The binder covers a mostly helical patch of damage-inducible protein DinB from Candidatus Thorarchaeota, where aromatic and aliphatic side chains lie among charged ones, next to a loop.

Target: MVYELLRDAVRRHLDETMPLIEQLRDVDIMSKPISEGREIGEVVLHLIRSLEYYMRGIVESFWEPLPYTLETYNTPEAIIQLAENVFKKVSEYMYFVRLINLKEIFDSFNRSATSAEIILEMLEHSVHHRGQITVYYRLLGIPPKSISYII

Starting minibinder, 79 residues: SEEALKKTVIEEMMLVAIEAMDDIRAENPKVTQKDKDDFVAEVKKIAEGLMNDPNVSIEDGFDRIIKKLMEMAKAVKEN

This is the structural model for those sequences.
């Protein structure tokens, strides 16, 4: 079933991403390893807020920006605590997705995108930025935590 | 047939709603067996209304169930 695949993919992504976020303790979060890029802390905050943005949008129909910025979350500990809170929210939002998917099958005639498609986009976006984070760590001299592949 | 499809959708709605409640309970022990029993009773009433009353939409049935689950999840977080 598509729901179980997405649930397991989200869970795996969260579990594999948290150790990389925790490595912020080993760097200056204001560092810009790429001169035209963002601070590593901002890239991590973008990843975190995008996960909540997509899931809240799907479940609560509320698509307003989240105020997770370096101005507010200006230490590794603050960002890590935010990630823990957001990842818990994302996991809890997944409880509702099977019902929402079933409702969408019934109402399919006028939908531009399904919740399944939006969750897939969320994962693609999050994996893209996780890749940026691993590159940033290498540029800063920090070996990134390993990401396990299924095969 | 259209009637058979509607019945199948309503039956699946009930099963999926109960599974979602069980997932919530597994992670939130403050949600009691009585809370689940009350939720299941409400789900059954919604399903009966959908099958027997043309003025009750399937979309409204889903929305009522999702709203109830969200209310339970919010109450657990605030405690």
């Amino acid at each position: 079933m598509v729901y179980e695949l997405l649930r397991d993919a989200v869970r795996r992504h969260l579990d594999e991403t948290m150790p990389l976020i925790e490595q912020l303790r080993d760097v200056d979060i204001m560092s810009k390893p790429i001169s035209e890029g963002r601070e590593i802390g901002e890239v991590v905050l973008h990843l975190i807020r995008s996960l909540e943005y997509y899931m809240r949008g799907i479940v609560e129909s509320f698509w307003e920006p989240l105020p997770y910025t370096l101005e507010t979350y200006n230490t590794p500990e603050a960002i890590i605590q935010l990630a823990e809170n957001v990842f818990k929210k994302v996991s809890e939002y997944m409880y509702f997705v099977r019902l929402i998917n079933l409702k969408e099958i019934f109402d399919s005639f006028n939908r531009s995108a399904t919740s399944a498609e939006i969750i897939l986009e969320m994962l693609e976006h999050s994996v893209h930025h996780r890749g940026q984070i691993t590159v940033y760590y290498r540029l800063l001299g920090i070996p990134p935590k390993s990401i396990s592949y299924i095969i | 047939s259209e009637e058979a499809l509607k019945k199948t959708v309503i039956e699946e709605m009930m099963l999926v709603a109960i599974e979602a409640m069980d997932d919530i309970r597994a992670e939130n022990p403050k949600v009691t067996q009585k809370d689940k029993d009350d939720f299941v009773a409400e789900v059954k009433k919604i399903a009966e209304g959908l099958m027997n009353d043309p003025n009750v939409s399937i979309e409204d049935g889903f929305d009522r169930i999702i709203k109830k689950l969200m209310e339970m999840a919010k109450a657990v977080k605030e405690n």

All structures and binding effects here come from computation, not measurement. Each round makes one or two swaps in the reference, the best binder so far.

## Round 1

Binder F62, in helix 3, rests against target L99, L102 and K103. What is the verdict on F62->I: tighter, looser or the same binding?

Prediction: Tighter, and this becomes the reference. Isoleucine keeps all three partners, though binder A17 loses target L99. A compact, branched side chain may fit here better than a ring.

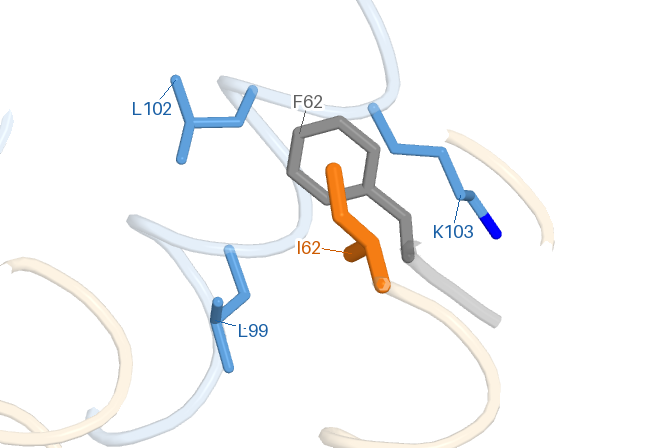
F62->I beside target L99, L102 and K103, with the old side chain gray, the new one orange and target residues blue. Throughout, dashed lines are the polar contacts of just the one model drawn; the text counts only contacts that most of the models share.

## Round 2

Binder I24, in helix 1, touches target Y95; E59, in helix 3, meets target K103 near the like-charged D107. Is I24->L + E59->F a gain, a loss or neutral for binding?

Prediction: A large loss. No reliable bound structure emerges, and neither swap can be blamed alone.

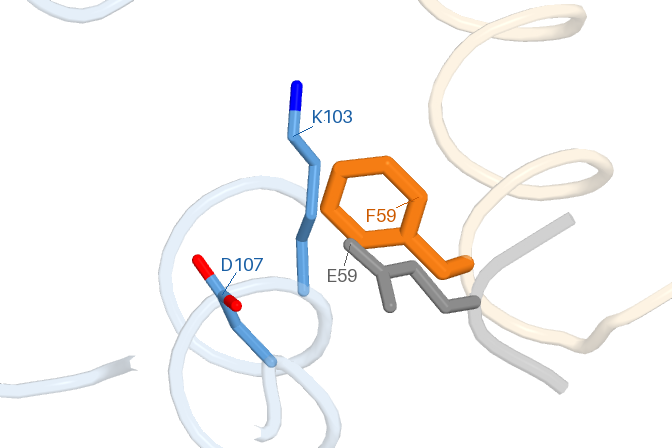
E59->F with target K103 and D107.

## Round 3

Binder I62 contacts target L99, L102 and K103. Does I62->T improve binding over the reference?

Prediction: No, binding declines. Threonine retains only L99, and new contacts elsewhere do not compensate. It is probably too small and polar for this site.

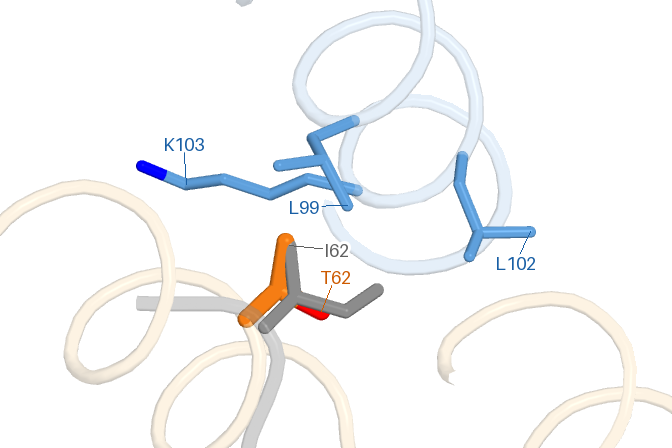
I62->T with target L99, L102 and K103.

## Round 4

Binder E27, in helix 1, grazes target Y95. How does E27->A alter recognition of the target?

Prediction: Recognition improves, and the swap is kept. Alanine only brushes target E92 and Y95, so contacts explain little. Removing a negative charge near E92 may help.

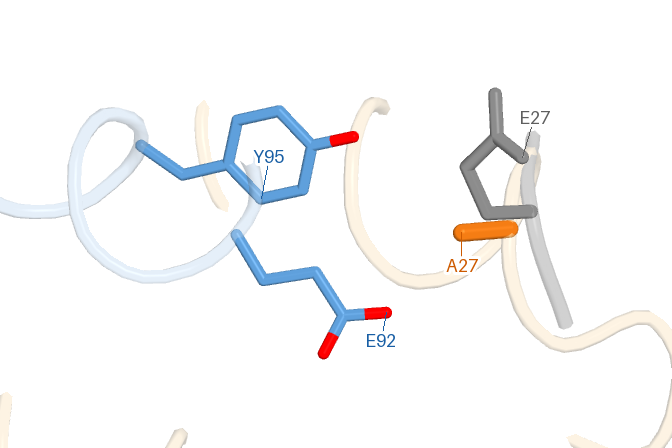
E27->A with target E92 and Y95, the old binder laid onto the new pose.

## Round 5

Binder L69, in helix 3, leans on target F96. With L69->F, is binding tightened or loosened?

Prediction: Greatly loosened, by the look of it. The ring reaches target E92, Y95 and F96, but among other shifts, binder I62 loses target L102 and binder I66 loses target L99. Its bulk may lever helix 3 out of place.

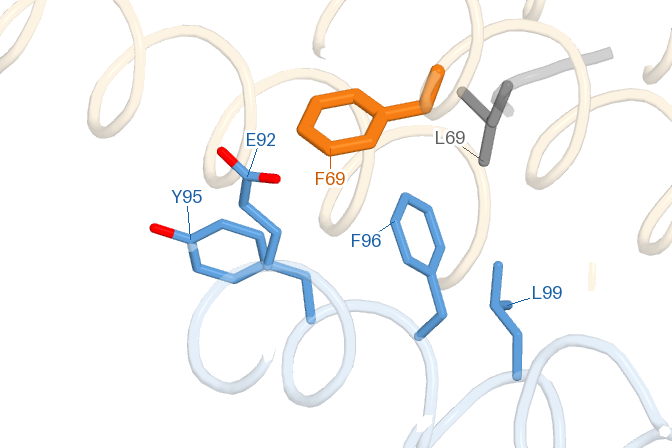
L69->F with target E92, Y95, F96 and L99.

## Round 6

Binder E12, in helix 1, forms a salt bridge with target R98 and touches L102. Does the E12->D variant bind less well than the reference?

Prediction: No, about as well, and the reference stands. The shorter aspartate keeps L102 but drops the bridge, suggesting that this pairing is dispensable.

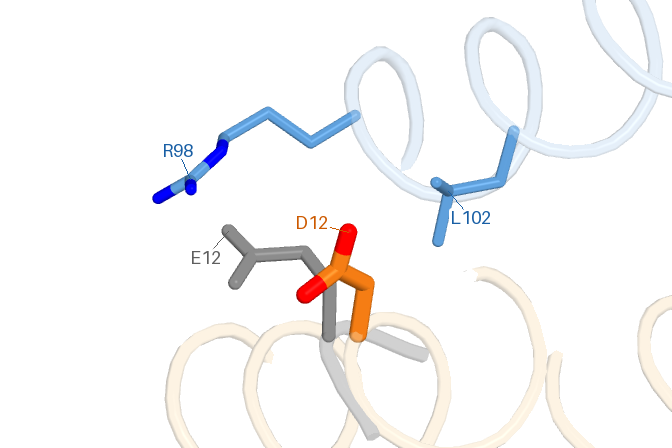
E12->D with target R98 and L102.

## Round 7

In binder helix 3, L69 meets target F96, while A73 has no lasting partner. Is binding tighter, looser or the same with L69->I + A73->I?

Prediction: Tighter, and both swaps carry forward. I69 keeps target F96, I73 reaches target Y95, and helix 1 contacts rearrange. Fuller nonpolar cover of the two rings may help, though neither swap is tested alone.

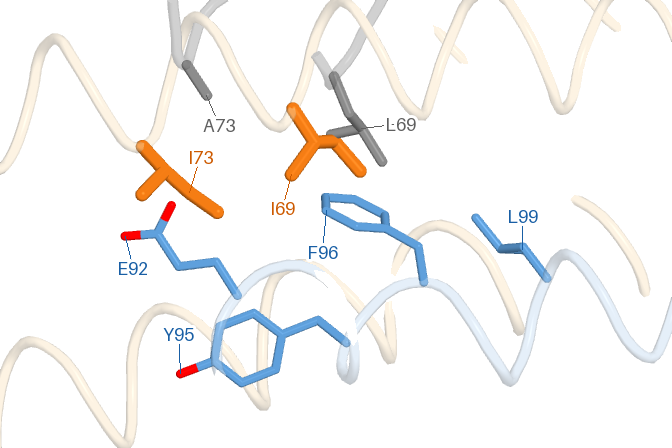
L69->I + A73->I with target E92, Y95, F96 and L99.

## Round 8

Binder E12 pairs with target R98 and touches L102, while binder E59 lies against target K103. Does E12->L + E59->F count as a gain, a loss or neutral?

Prediction: A large loss. L12 keeps L102 without the salt bridge, and F59 touches target K103, F106 and D107. Removing two acids beside positive target residues may cost more than the added packing returns.

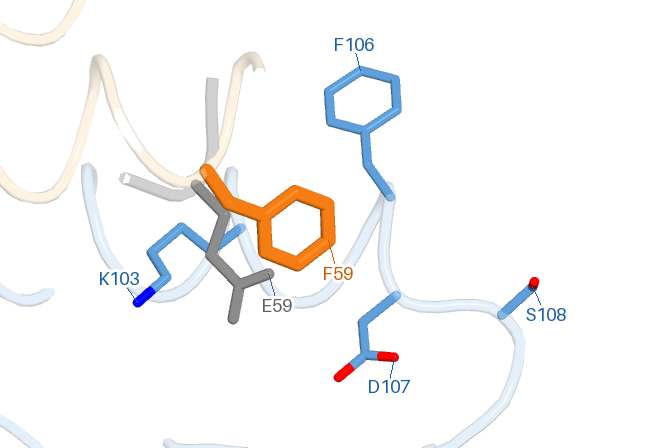
E59->F with target K103, F106, D107 and S108.

## Round 9

Binder E19, in helix 1, hydrogen-bonds to target Y3, forms salt bridges with R7 and R11, and touches Y95. Does E19->W improve on the reference?

Prediction: No, binding is on a par, so E19 stays. Tryptophan lies against target R7, M94 and Y95, perhaps making up in packing for the lost polar bonds.

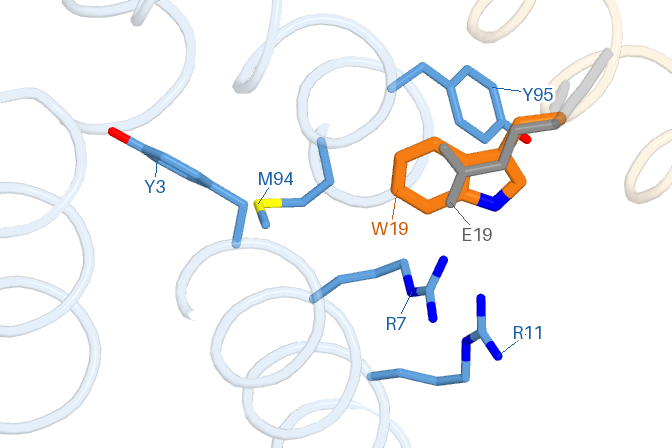
E19->W with target Y3, R7, R11, M94 and Y95.

## Round 10

Binder V16, in helix 1, nestles among target Y95, F96 and L99. What does V16->K do to recognition?

Prediction: Recognition worsens sharply, with no dependable placement of the binder. Lysine would probably bury a charge in this hydrophobic cluster.

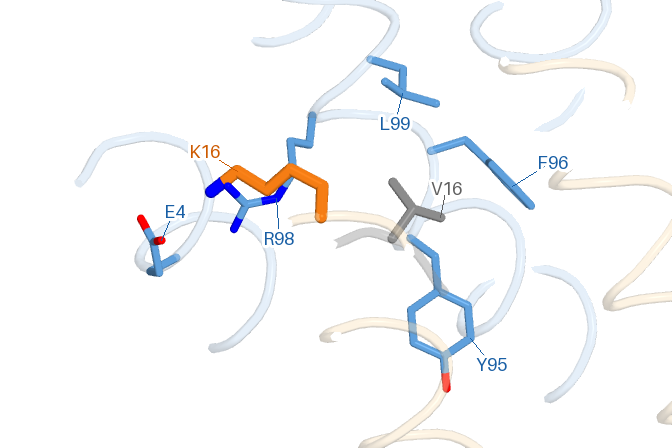
V16->K laid onto the earlier design's pose, with target E4, Y95, F96, R98 and L99.

## Round 11

Binder A20, in helix 1, touches target Y95; I66, in helix 3, contacts target F96, L99 and I100. Does A20->I + I66->L tighten or loosen binding?

Prediction: It seems to loosen it greatly. L66 keeps the same partners and I20 adds target L99, but binder L5, M13 and V16 each lose a contact as others form. Extra bulk at 20 or altered shape at 66 could be responsible.

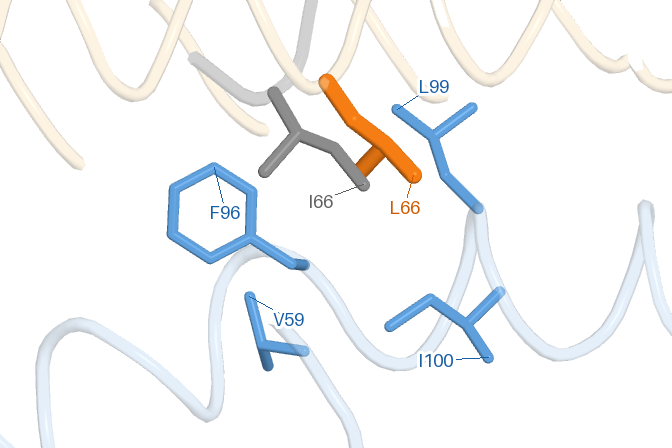
I66->L with target V59, F96, L99 and I100.

## Round 12

Binder E12 meets target R98 and L102, and binder E19 meets target Y3, R7, R11 and Y95. Does E12->Y + E19->L bind less well than the reference?

Prediction: Yes, far less well, and the complex is too uncertain to read. Losing both acids facing the target's arginines is a plausible cause, as is tyrosine's bulk.

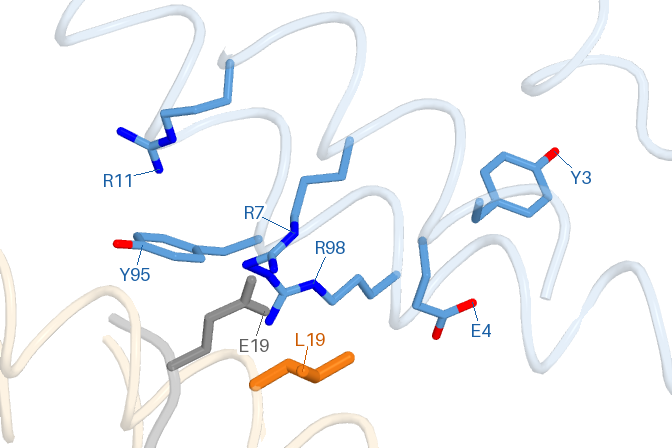
E19->L with target Y3, E4, R7, R11, Y95 and R98.

## Round 13

Binder D63, in helix 3, forms a salt bridge with target K103. What is the verdict on D63->H: tighter, looser or the same?

Prediction: Much looser. Histidine only skims target V59 and S61, and binder V16 and I58 lose contacts. Binder E59 now pairs with K103 but apparently cannot replace the original bridge.

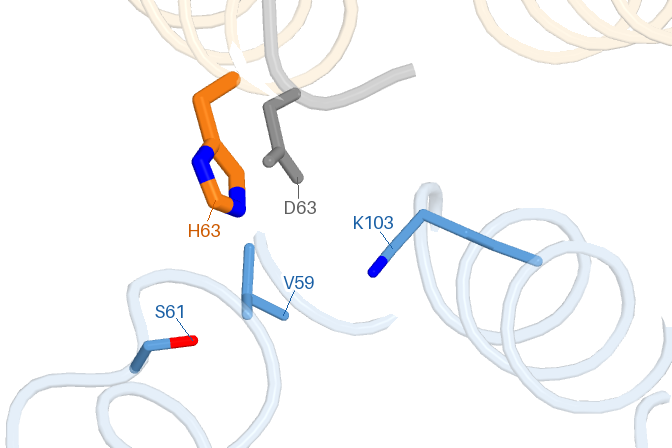
D63->H with target V59, S61 and K103.

## Round 14

Binder I66 sits against target F96, L99 and I100. Is I66->M a gain, a loss or neutral?

Prediction: A large loss. Methionine has the same partners, so the contacts do not explain it. The site may prefer isoleucine's stiffer, branched shape.

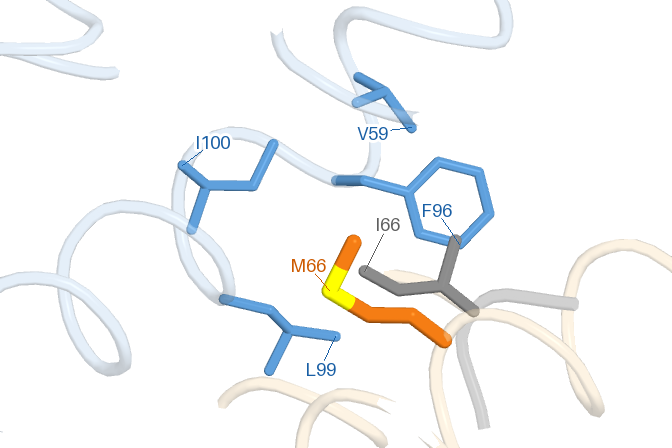
I66->M with target V59, F96, L99 and I100.

## Round 15

Binder I69 rests on target F96. Compared with the reference, does I69->R improve binding?

Prediction: No, binding declines steeply, and no trustworthy complex appears. A long, charged side chain probably fits poorly where compact hydrophobic ones serve.

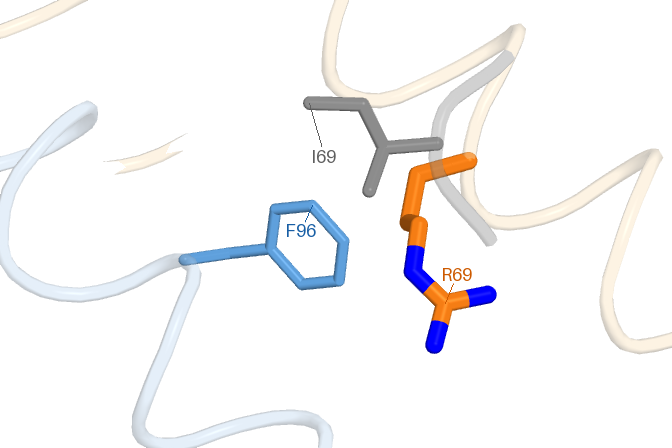
I69->R with target F96.

## Round 16

Binder I62 touches target L99, L102 and K103, and binder I66 touches target F96, L99 and I100. How does I62->K + I66->L alter recognition?

Prediction: Recognition worsens greatly, leaving the binder's position unresolved. Lysine may be unwelcome beside the target's leucines and positive K103, though I66->L could also contribute.

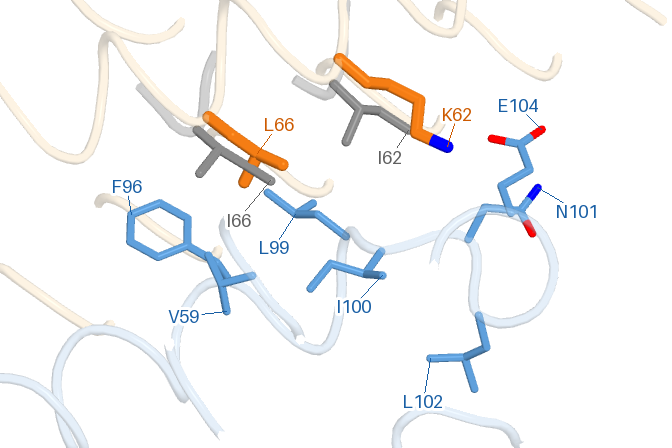
I62->K + I66->L with target V59, F96, L99, I100, N101, L102 and E104.

## Round 17

Binder M13, in helix 1, contacts target L99. With M13->S, is binding tightened or loosened?

Prediction: Tightened, by the look of it, and the swap is kept. Serine hardly reaches L99, but binder L5, T8 and L15 gain contacts with target I105, L102 and R98, respectively. A smaller residue may let helix 1 settle closer.

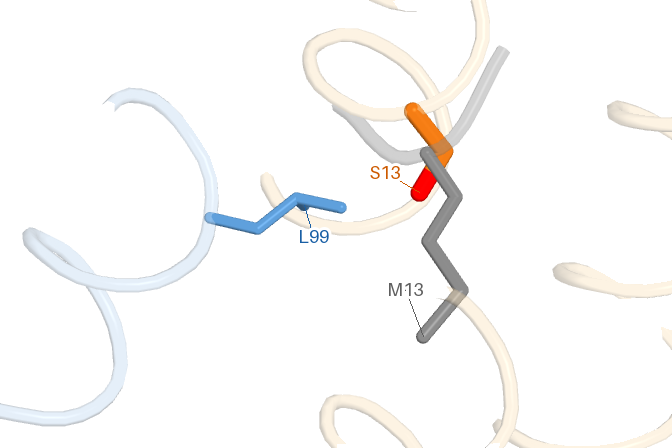
M13->S with target L99.

## Round 18

Binder A20 touches target Y95, and binder I62 meets target L99, L102 and K103. Does A20->M + I62->Y bind less well than the reference?

Prediction: Yes, far less well. M20 adds target F96, but Y62 loses L99, and contacts with target I105, F106 and S108 thin out. Either larger side chain may crowd the interface.

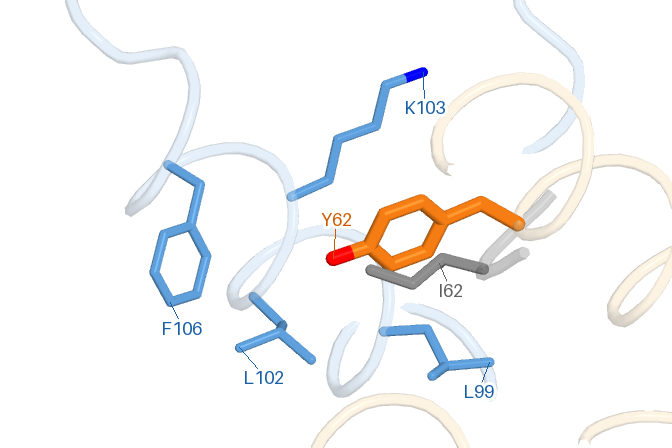
I62->Y with target L99, L102, K103 and F106.

## What does this target want from a binder?

The best design is the round 17 variant, carrying M13->S + E27->A + F62->I + L69->I + A73->I. It is predicted to bind far better than the start, with a confidently modelled interface.

Final binder: SEEALKKTVIEESMLVAIEAMDDIRAANPKVTQKDKDDFVAEVKKIAEGLMNDPNVSIEDGIDRIIKKIMEMIKAVKEN

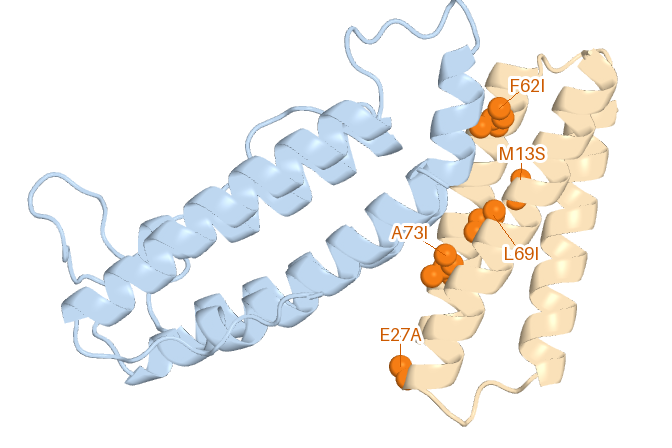
The final complex, with the target pale blue, the binder pale orange and side chains that differ from the start as orange spheres.

The predictions favor compact, branched hydrophobic residues over target Y95, F96, L99, I100 and L102: valine at binder position 16 and isoleucine at 62, 66, 69 and 73, the last two introduced only together. Small residues suit binder positions 13 and 27, and perhaps 20.

Around this core, they favor acids facing the target's positive charges, most clearly binder D63 against target K103. Binder E12 tolerates aspartate and E19 tolerates tryptophan, but paired swaps that remove acids at 12, 19 or 59 all fare badly.

They argue against positive charges in the core, aromatic rings at binder positions 62 and 69, and methionine at 66. Here, a side chain that touches more of the target is not necessarily predicted to bind it better.